# Side-chain swaps in a minibinder against a FeoA-like protein

The target is the ferrous iron transporter FeoA-like domain-containing protein from Corynebacterium.

Target sequence: MPHSPTTFGAQSSVGPLSDAPIGSPLTVAATSAPGLTRRLAELGIRPGVTVTVIQHTSGGGRVIDTGSARYAIDHRTLTRIEVHHHD

Starting binder: QSPEFLLKIGNGDVIKFPKEPLTREELLKMEKIVLEAMRKEGYSESALEEVKEIFKFFLEEADKQ

Predicted starting complex, target first:
């Protein structure tokens, strides 16, 4: 193994909402399951929208604030929502 | 029965909390309805406990209002 990259890449700042920390605003990048995209968009969870994690649970779920409502979402669904991590 | 605030999304569920804060009494009623619906659908006890954690957070928030 020659080395591990430790620097930021422009395309490497996307990760699943299931890993997102509480408090940081995040921008939805994509939803990765065909049947979920339409249903999540109806909730206001669609590419380009800013959301914030306000709580998480012992099972990996999170409460997400979209500005229009707050949604408690299970871990499995969260893994299928990709967000831009902004510092 | 499928309450308005328990939304089916793929193989999971989403619980919608409205923008307007709910009172303690409203949260307790909502919690009971959500848990009963999830039990009818065969959710595991660990999933039910996770939902109880979510409602505890909102109940504590309401108590600080």
């Amino acid at each position: 193994m020659p080395h591990s990259p430790t620097t930021f890449g422009a395309q490497s700042s996307v990760g699943p909402l299931s890993d997102a920390p509480i408090g940081s605003p995040l921008t939805v990048a994509a939803t990765s399951a065909p049947g979920l995209t339409r249903r999540l968009a109806e909730l206001g969870i669609r590419p380009g929208v800013t959301v914030t994690v306000i709580q998480h649970t012992s099972g990996g779920g999170r409460v997400i604030d979209t500005g229009s409502a707050r949604y408690a979402i299970d871990h499995r669904t969260l893994t299928r929502i990709e967000v831009h991590h902004h510092d | 029965q499928s309450p308005e605030f328990l939304l089916k999304i793929g193989n999971g569920d989403v619980i919608k909390f409205p923008k307007e804060p709910l009172t303690r009494e409203e949260l307790l009623k909502m919690e009971k309805i959500v848990l009963e619906a999830m039990r009818k659908e065969g959710y595991s006890e660990s999933a039910l406990e996770e939902v109880k954690e979510i409602f505890k957070f909102f109940l504590e928030e309401a108590d600080k209002q």

All structures and binding outcomes here are computed predictions, not measurements.

## L to N at position 7, I to V at 15, F to K at 17

Binder L7 grazes target L43. In the binder's second strand, I15 and F17 form backbone hydrogen bonds with target A72 and R70, and F17 also rests against that arginine. The swaps are predicted to be highly unfavorable for binding. No reliable pose emerges, so weakened strand pairing is only a possible explanation.

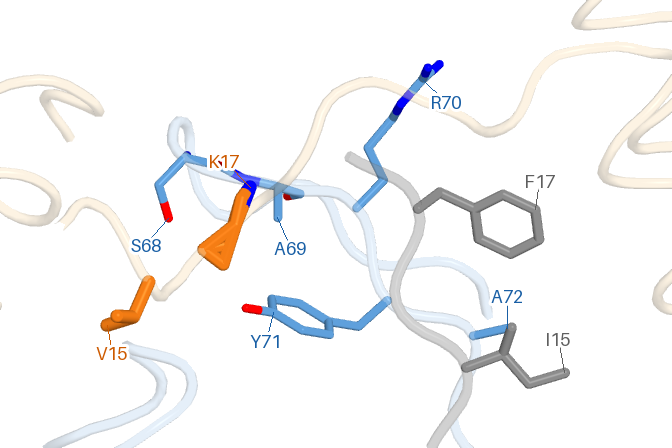
F to K at 17 and I to V at 15, overlaid on the earlier pose near target R70 and A72, with old side chains gray, new ones orange and target residues blue. Throughout, dashed lines are the polar contacts of just the one model drawn; the text goes by what most predictions agree on, which may be fewer bonds.

## E to A at position 53

E53, in the binder's second helix, touches target T57 and hydrogen-bonds to target S58. This candidate's modelled binding is much weaker than the running best's. Alanine makes no lasting contact, probably because it lacks both reach and a polar tip.

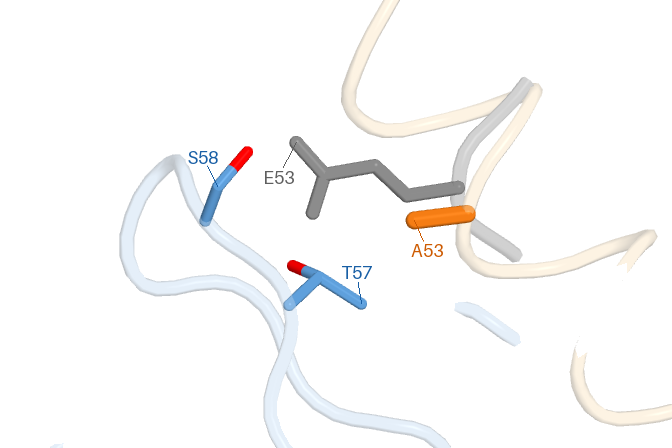
E to A at 53, beside target T57 and S58.

## K to R at position 8, I to Y at 9, E to Q at 61

Binder K8 hydrogen-bonds through its backbone to target R39, I9 nestles among target L36, R39, L40 and L43, and E61 forms a salt bridge with target R70. The swaps are predicted to make a poorer binder. Binder P18 gains a backbone bond to target R70, but R8 and Q61 disengage, and Y9 keeps only target L36 and R39. Any of these losses could contribute.

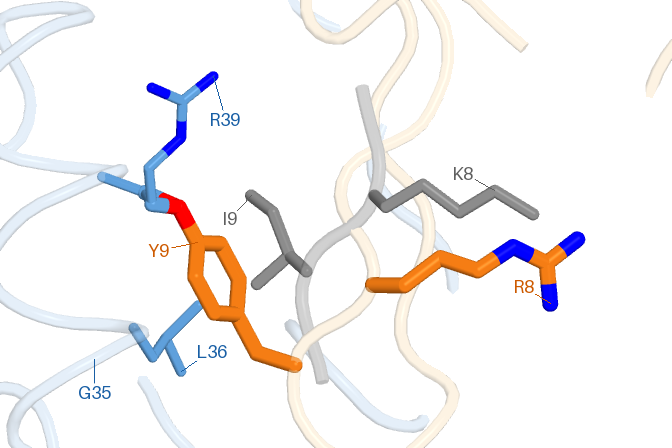
I to Y at 9 and K to R at 8 near target L36 and R39, with the old binder overlaid on the new pose.

## I to V at position 15, I to E at 54

Binder I15 pairs with target A72, while helical I54 contacts target T57, V63 and A72. The combination is computed to be strongly unfavorable. V15 preserves the pairing, but E54 touches only target A72. A charge in this largely nonpolar patch is the likely cost.

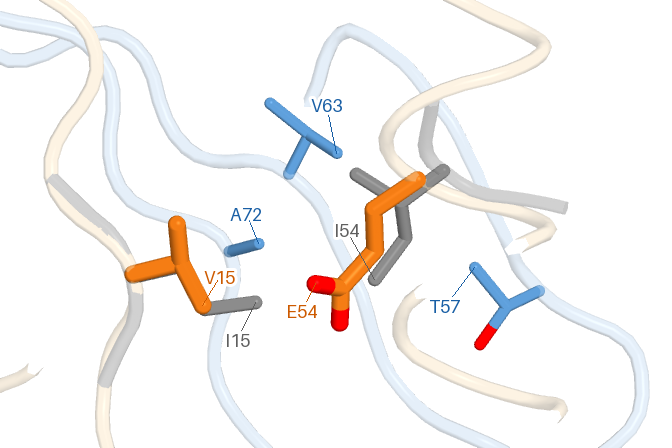
I to E at 54 and I to V at 15, with target T57, V63 and A72.

## L to Q at position 7, I to A at 15, K to R at 19

Binder L7 skims target L43, I15 pairs with target A72, and loop residue K19 lies against target S68. Predicted binding falls far below that of the running best. Q7 has no stable contact, while A15 stays paired. R19 adds a salt bridge to target D65 and a bond to the target G67 backbone, but approaches positively charged target R70. Repulsion or lost hydrophobic bulk may outweigh the gains.

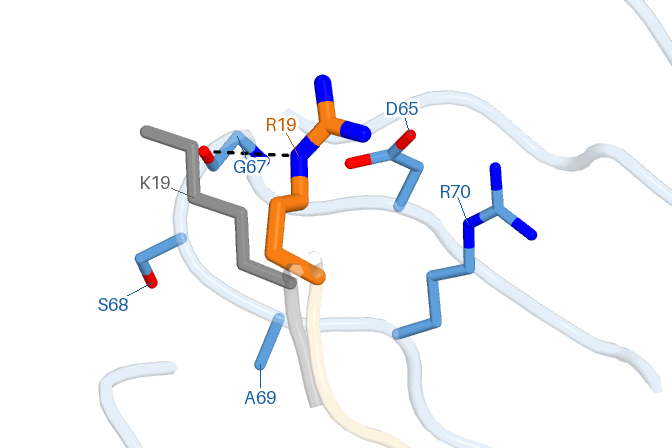
K to R at 19, among target D65, G67, S68 and R70.

## E to Q at position 50, E to Y at 53

Binder E50 hydrogen-bonds to target T57 and G61, and E53 to target S58. The candidate is expected to be a much poorer binder. Q50 merely brushes target S58, and Y53 leans on target T57 and S58 without hydrogen bonds. Packing alone apparently cannot replace this polar network.

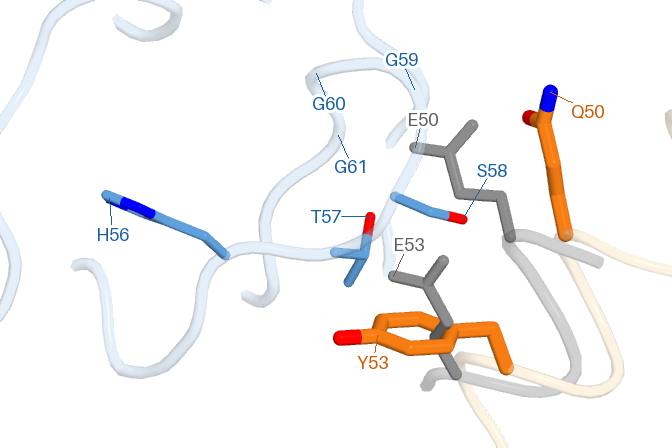
E to Q at 50 and E to Y at 53, along target H56 to G61.

## G to M at position 12

Binder G12, in the second strand, has only glancing contact with target D74 and T77. The swap is predicted to be unfavorable. Methionine reaches target L36 and T77, but binder K8 loses its bond to target R39, suggesting that the bulk shifts the neighboring strand.

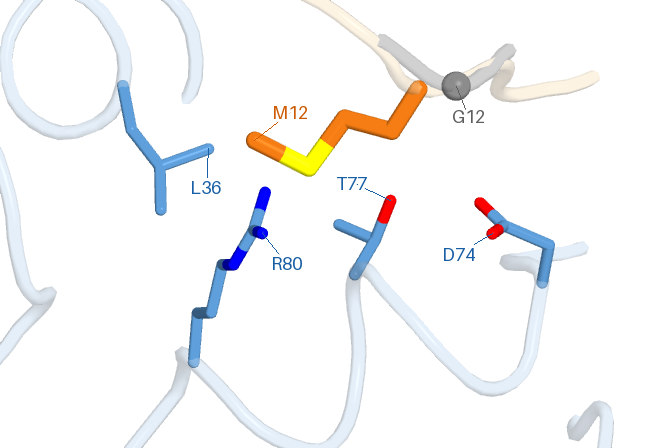
G to M at 12, near target L36, D74 and T77.

## I to L at position 9, I to V at 54, F to L at 57

Binder I9 meets the target helix spanning L36 to L43, I54 meets target T57, V63 and A72, and F57 covers target I54 and Q55. Modelled binding is weaker than the running best's. L9 loses target L40 and L43, V54 retains only target A72, and L57 only target Q55. Thinner packing is the probable cause, with no single swap isolated.

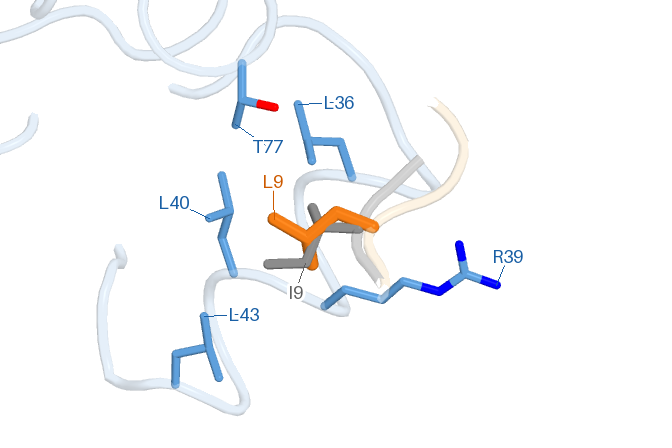
I to L at 9, with target L36, R39, L40 and L43.

## L to H at position 7, D to E at 13

Binder L7 scarcely reaches target L43, and D13 only skirts target A72, I73 and D74. The swaps are predicted to make a better binder, and both are carried forward. H7 settles against target L43, E13 pairs backbone to backbone with target D74, and binder K16 gains a bond to the target L43 backbone. Longer strand pairing may help offset the like charges of binder E13 and target D74, as well as binder I9's lost contact with target L40.

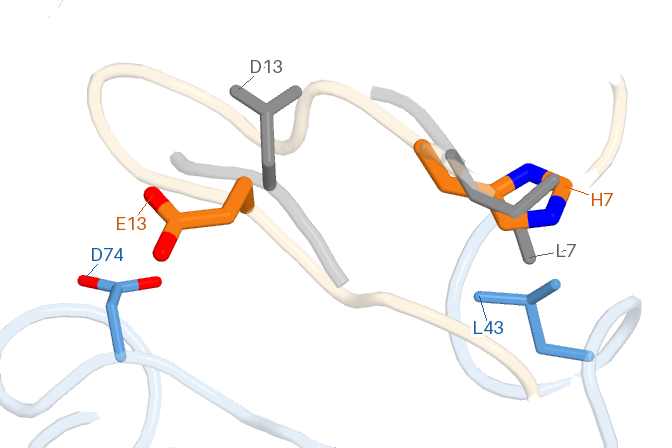
D to E at 13 and L to H at 7, beside target D74 and L43.

## K to F at position 8, I to L at 15, E to D at 50

Binder K8 and I15 bond through their backbones to target R39 and A72, while E50 now bonds to target T57, S58 and G59. The set is computed to be favorable and joins the running best. Both backbone bonds persist, L15 adds packing against target A72, and D50 both touches and bonds to target T57 and G59. A closer fit at either site could explain the gain.

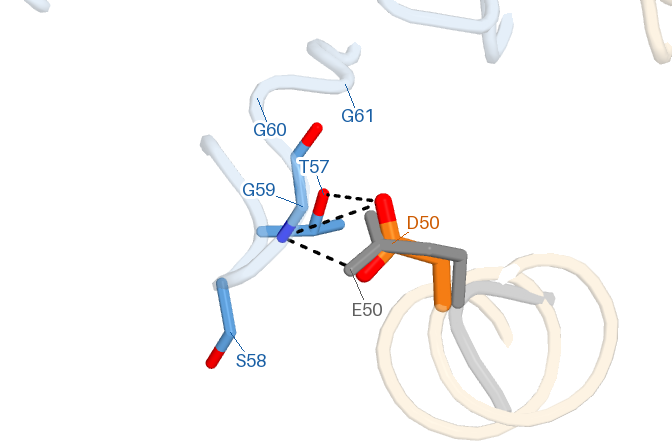
E to D at 50, along target T57 to G61.

## F to K at position 58

Binder F58 rests on target V63 and R70. Predicted binding is far weaker than the running best's. Lysine gives up that packing and puts a positive charge near target R70, while binder F57 loses target I54. Repulsion probably compounds the loss of the ring.

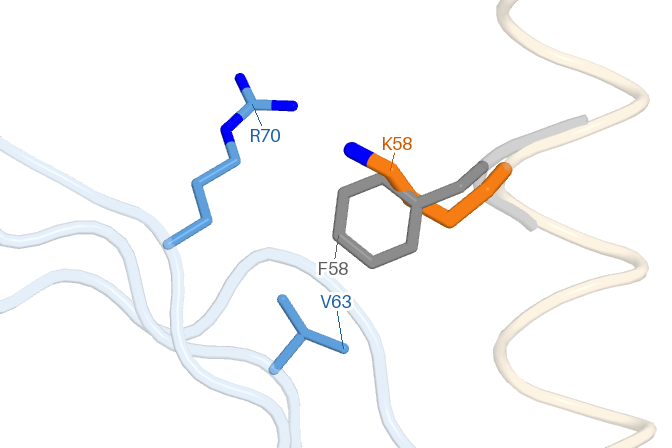
F to K at 58, with target V63 and R70.

## E to V at position 13

Binder E13 pairs with the backbone of target D74, with the two acidic side chains close together. The swap is predicted to make a better binder and is kept. Valine retains the backbone bonds, and likely helps by removing the repulsion and favoring a strand conformation.

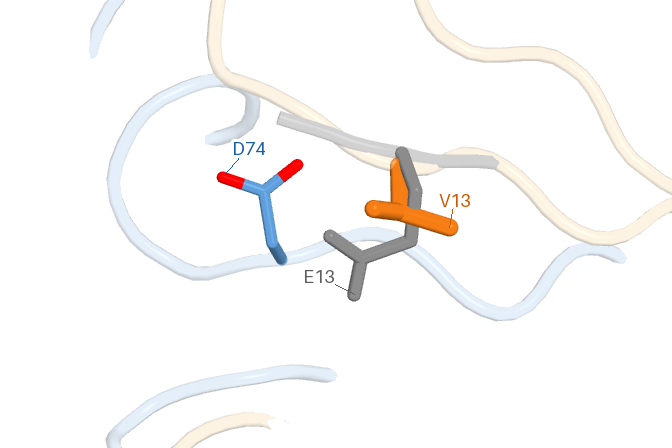
E to V at 13, beside target D74.

## F to V at position 8, L to M at 15

Binder F8 bonds through its backbone to target R39, and L15 both pairs with and touches target A72. The swaps are modelled as unfavorable. The same contacts remain, so they do not explain the decline.

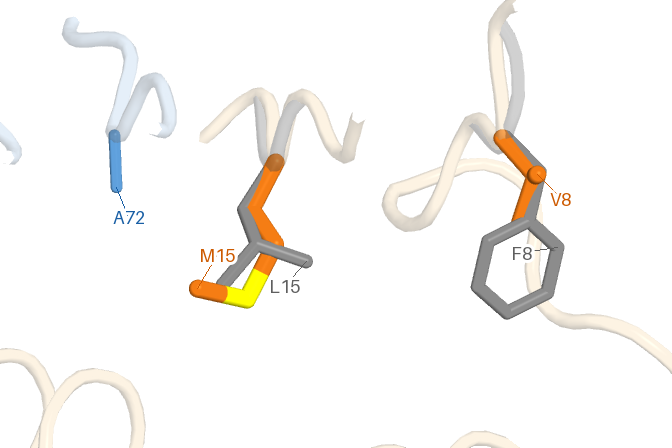
L to M at 15 and F to V at 8, with target A72.

## I to V at position 54

Binder I54 sits against target T57, V63 and A72. Computed binding is on par with that of the running best, which keeps isoleucine. Valine loses only target T57, suggesting that the two nonpolar contacts matter more.

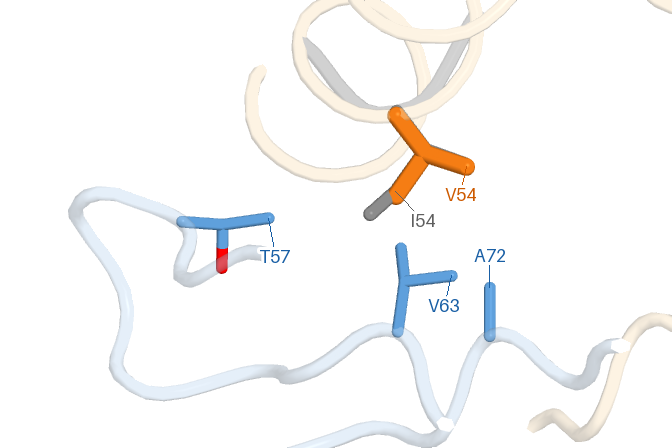
I to V at 54, near target T57, V63 and A72.

## K to Y at position 16, E to N at 53

Binder K16 bonds to the target L43 backbone and lies along target A69 and Y71, while E53 engages target T57 and S58. A much poorer binder is predicted. Y16 keeps the packing but not the bond, N53 retains only a bond to target S58, and binder D50 loses its hydrogen bonds. A loosened polar network again seems a likely contributor.

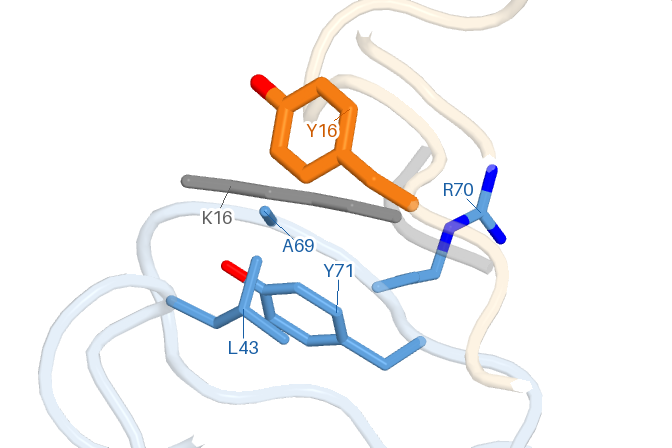
K to Y at 16, among target L43, A69 and Y71.

## I to S at position 9, N to W at 11

Binder I9 contacts target L36 and R39, and loop residue N11 grazes target R76. The swaps are predicted to be unfavorable. W11 lies against target R76, but S9 disengages, and binder H7 and F8 lose target L43 and R39. The new loop contact apparently cannot compensate for a looser first strand.

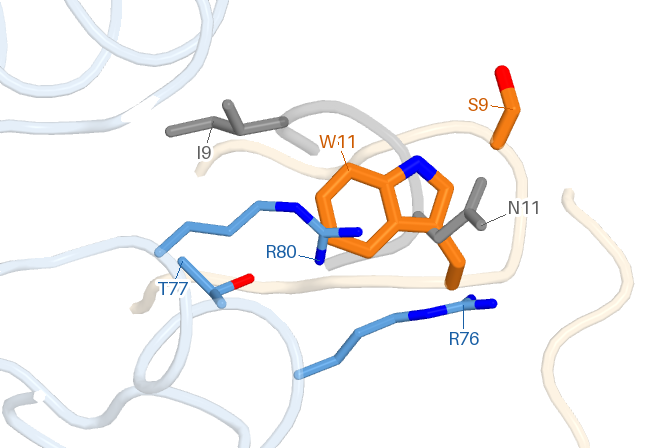
I to S at 9 and N to W at 11 near target R76 and T77, with the old binder overlaid on the new pose.

## Final design and target preferences

The overall best carries L to H at position 7, K to F at 8, D to V at 13 (by way of E), I to L at 15 and E to D at 50. It is predicted to bind far better than the start, with a confidently modelled interface.

Final binder: QSPEFLHFIGNGVVLKFPKEPLTREELLKMEKIVLEAMRKEGYSESALEDVKEIFKFFLEEADKQ

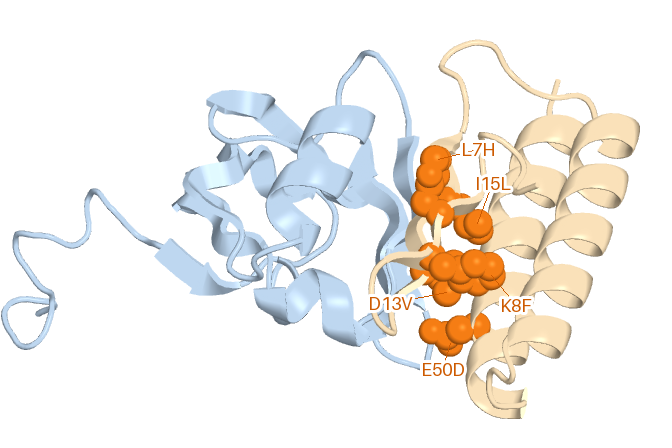
The final complex, with the target pale blue, the binder pale orange and side chains that differ from the start as orange spheres.

The predictions favor a binder strand whose positions 13, 15 and 17 pair with target D74, A72 and R70. Uncharged valine is preferred to glutamate at 13, and the best design follows it with V14, L15, K16 and F17. On the neighboring strand, binder H7, F8 and hydrophobic I9 hold the target helix bearing L36, R39 and L43, although their individual effects are not isolated.

On the binder's second helix, the predictions favor acidic hydrogen-bonding side chains at 50 and 53 for target T57 to G59, isoleucine or valine at 54, aromatic rings at 57 and 58, and glutamate at 61 opposite target R70. They disfavor methionine at 12, a shortened side chain at 53, and charge at the packing positions 54 and 58.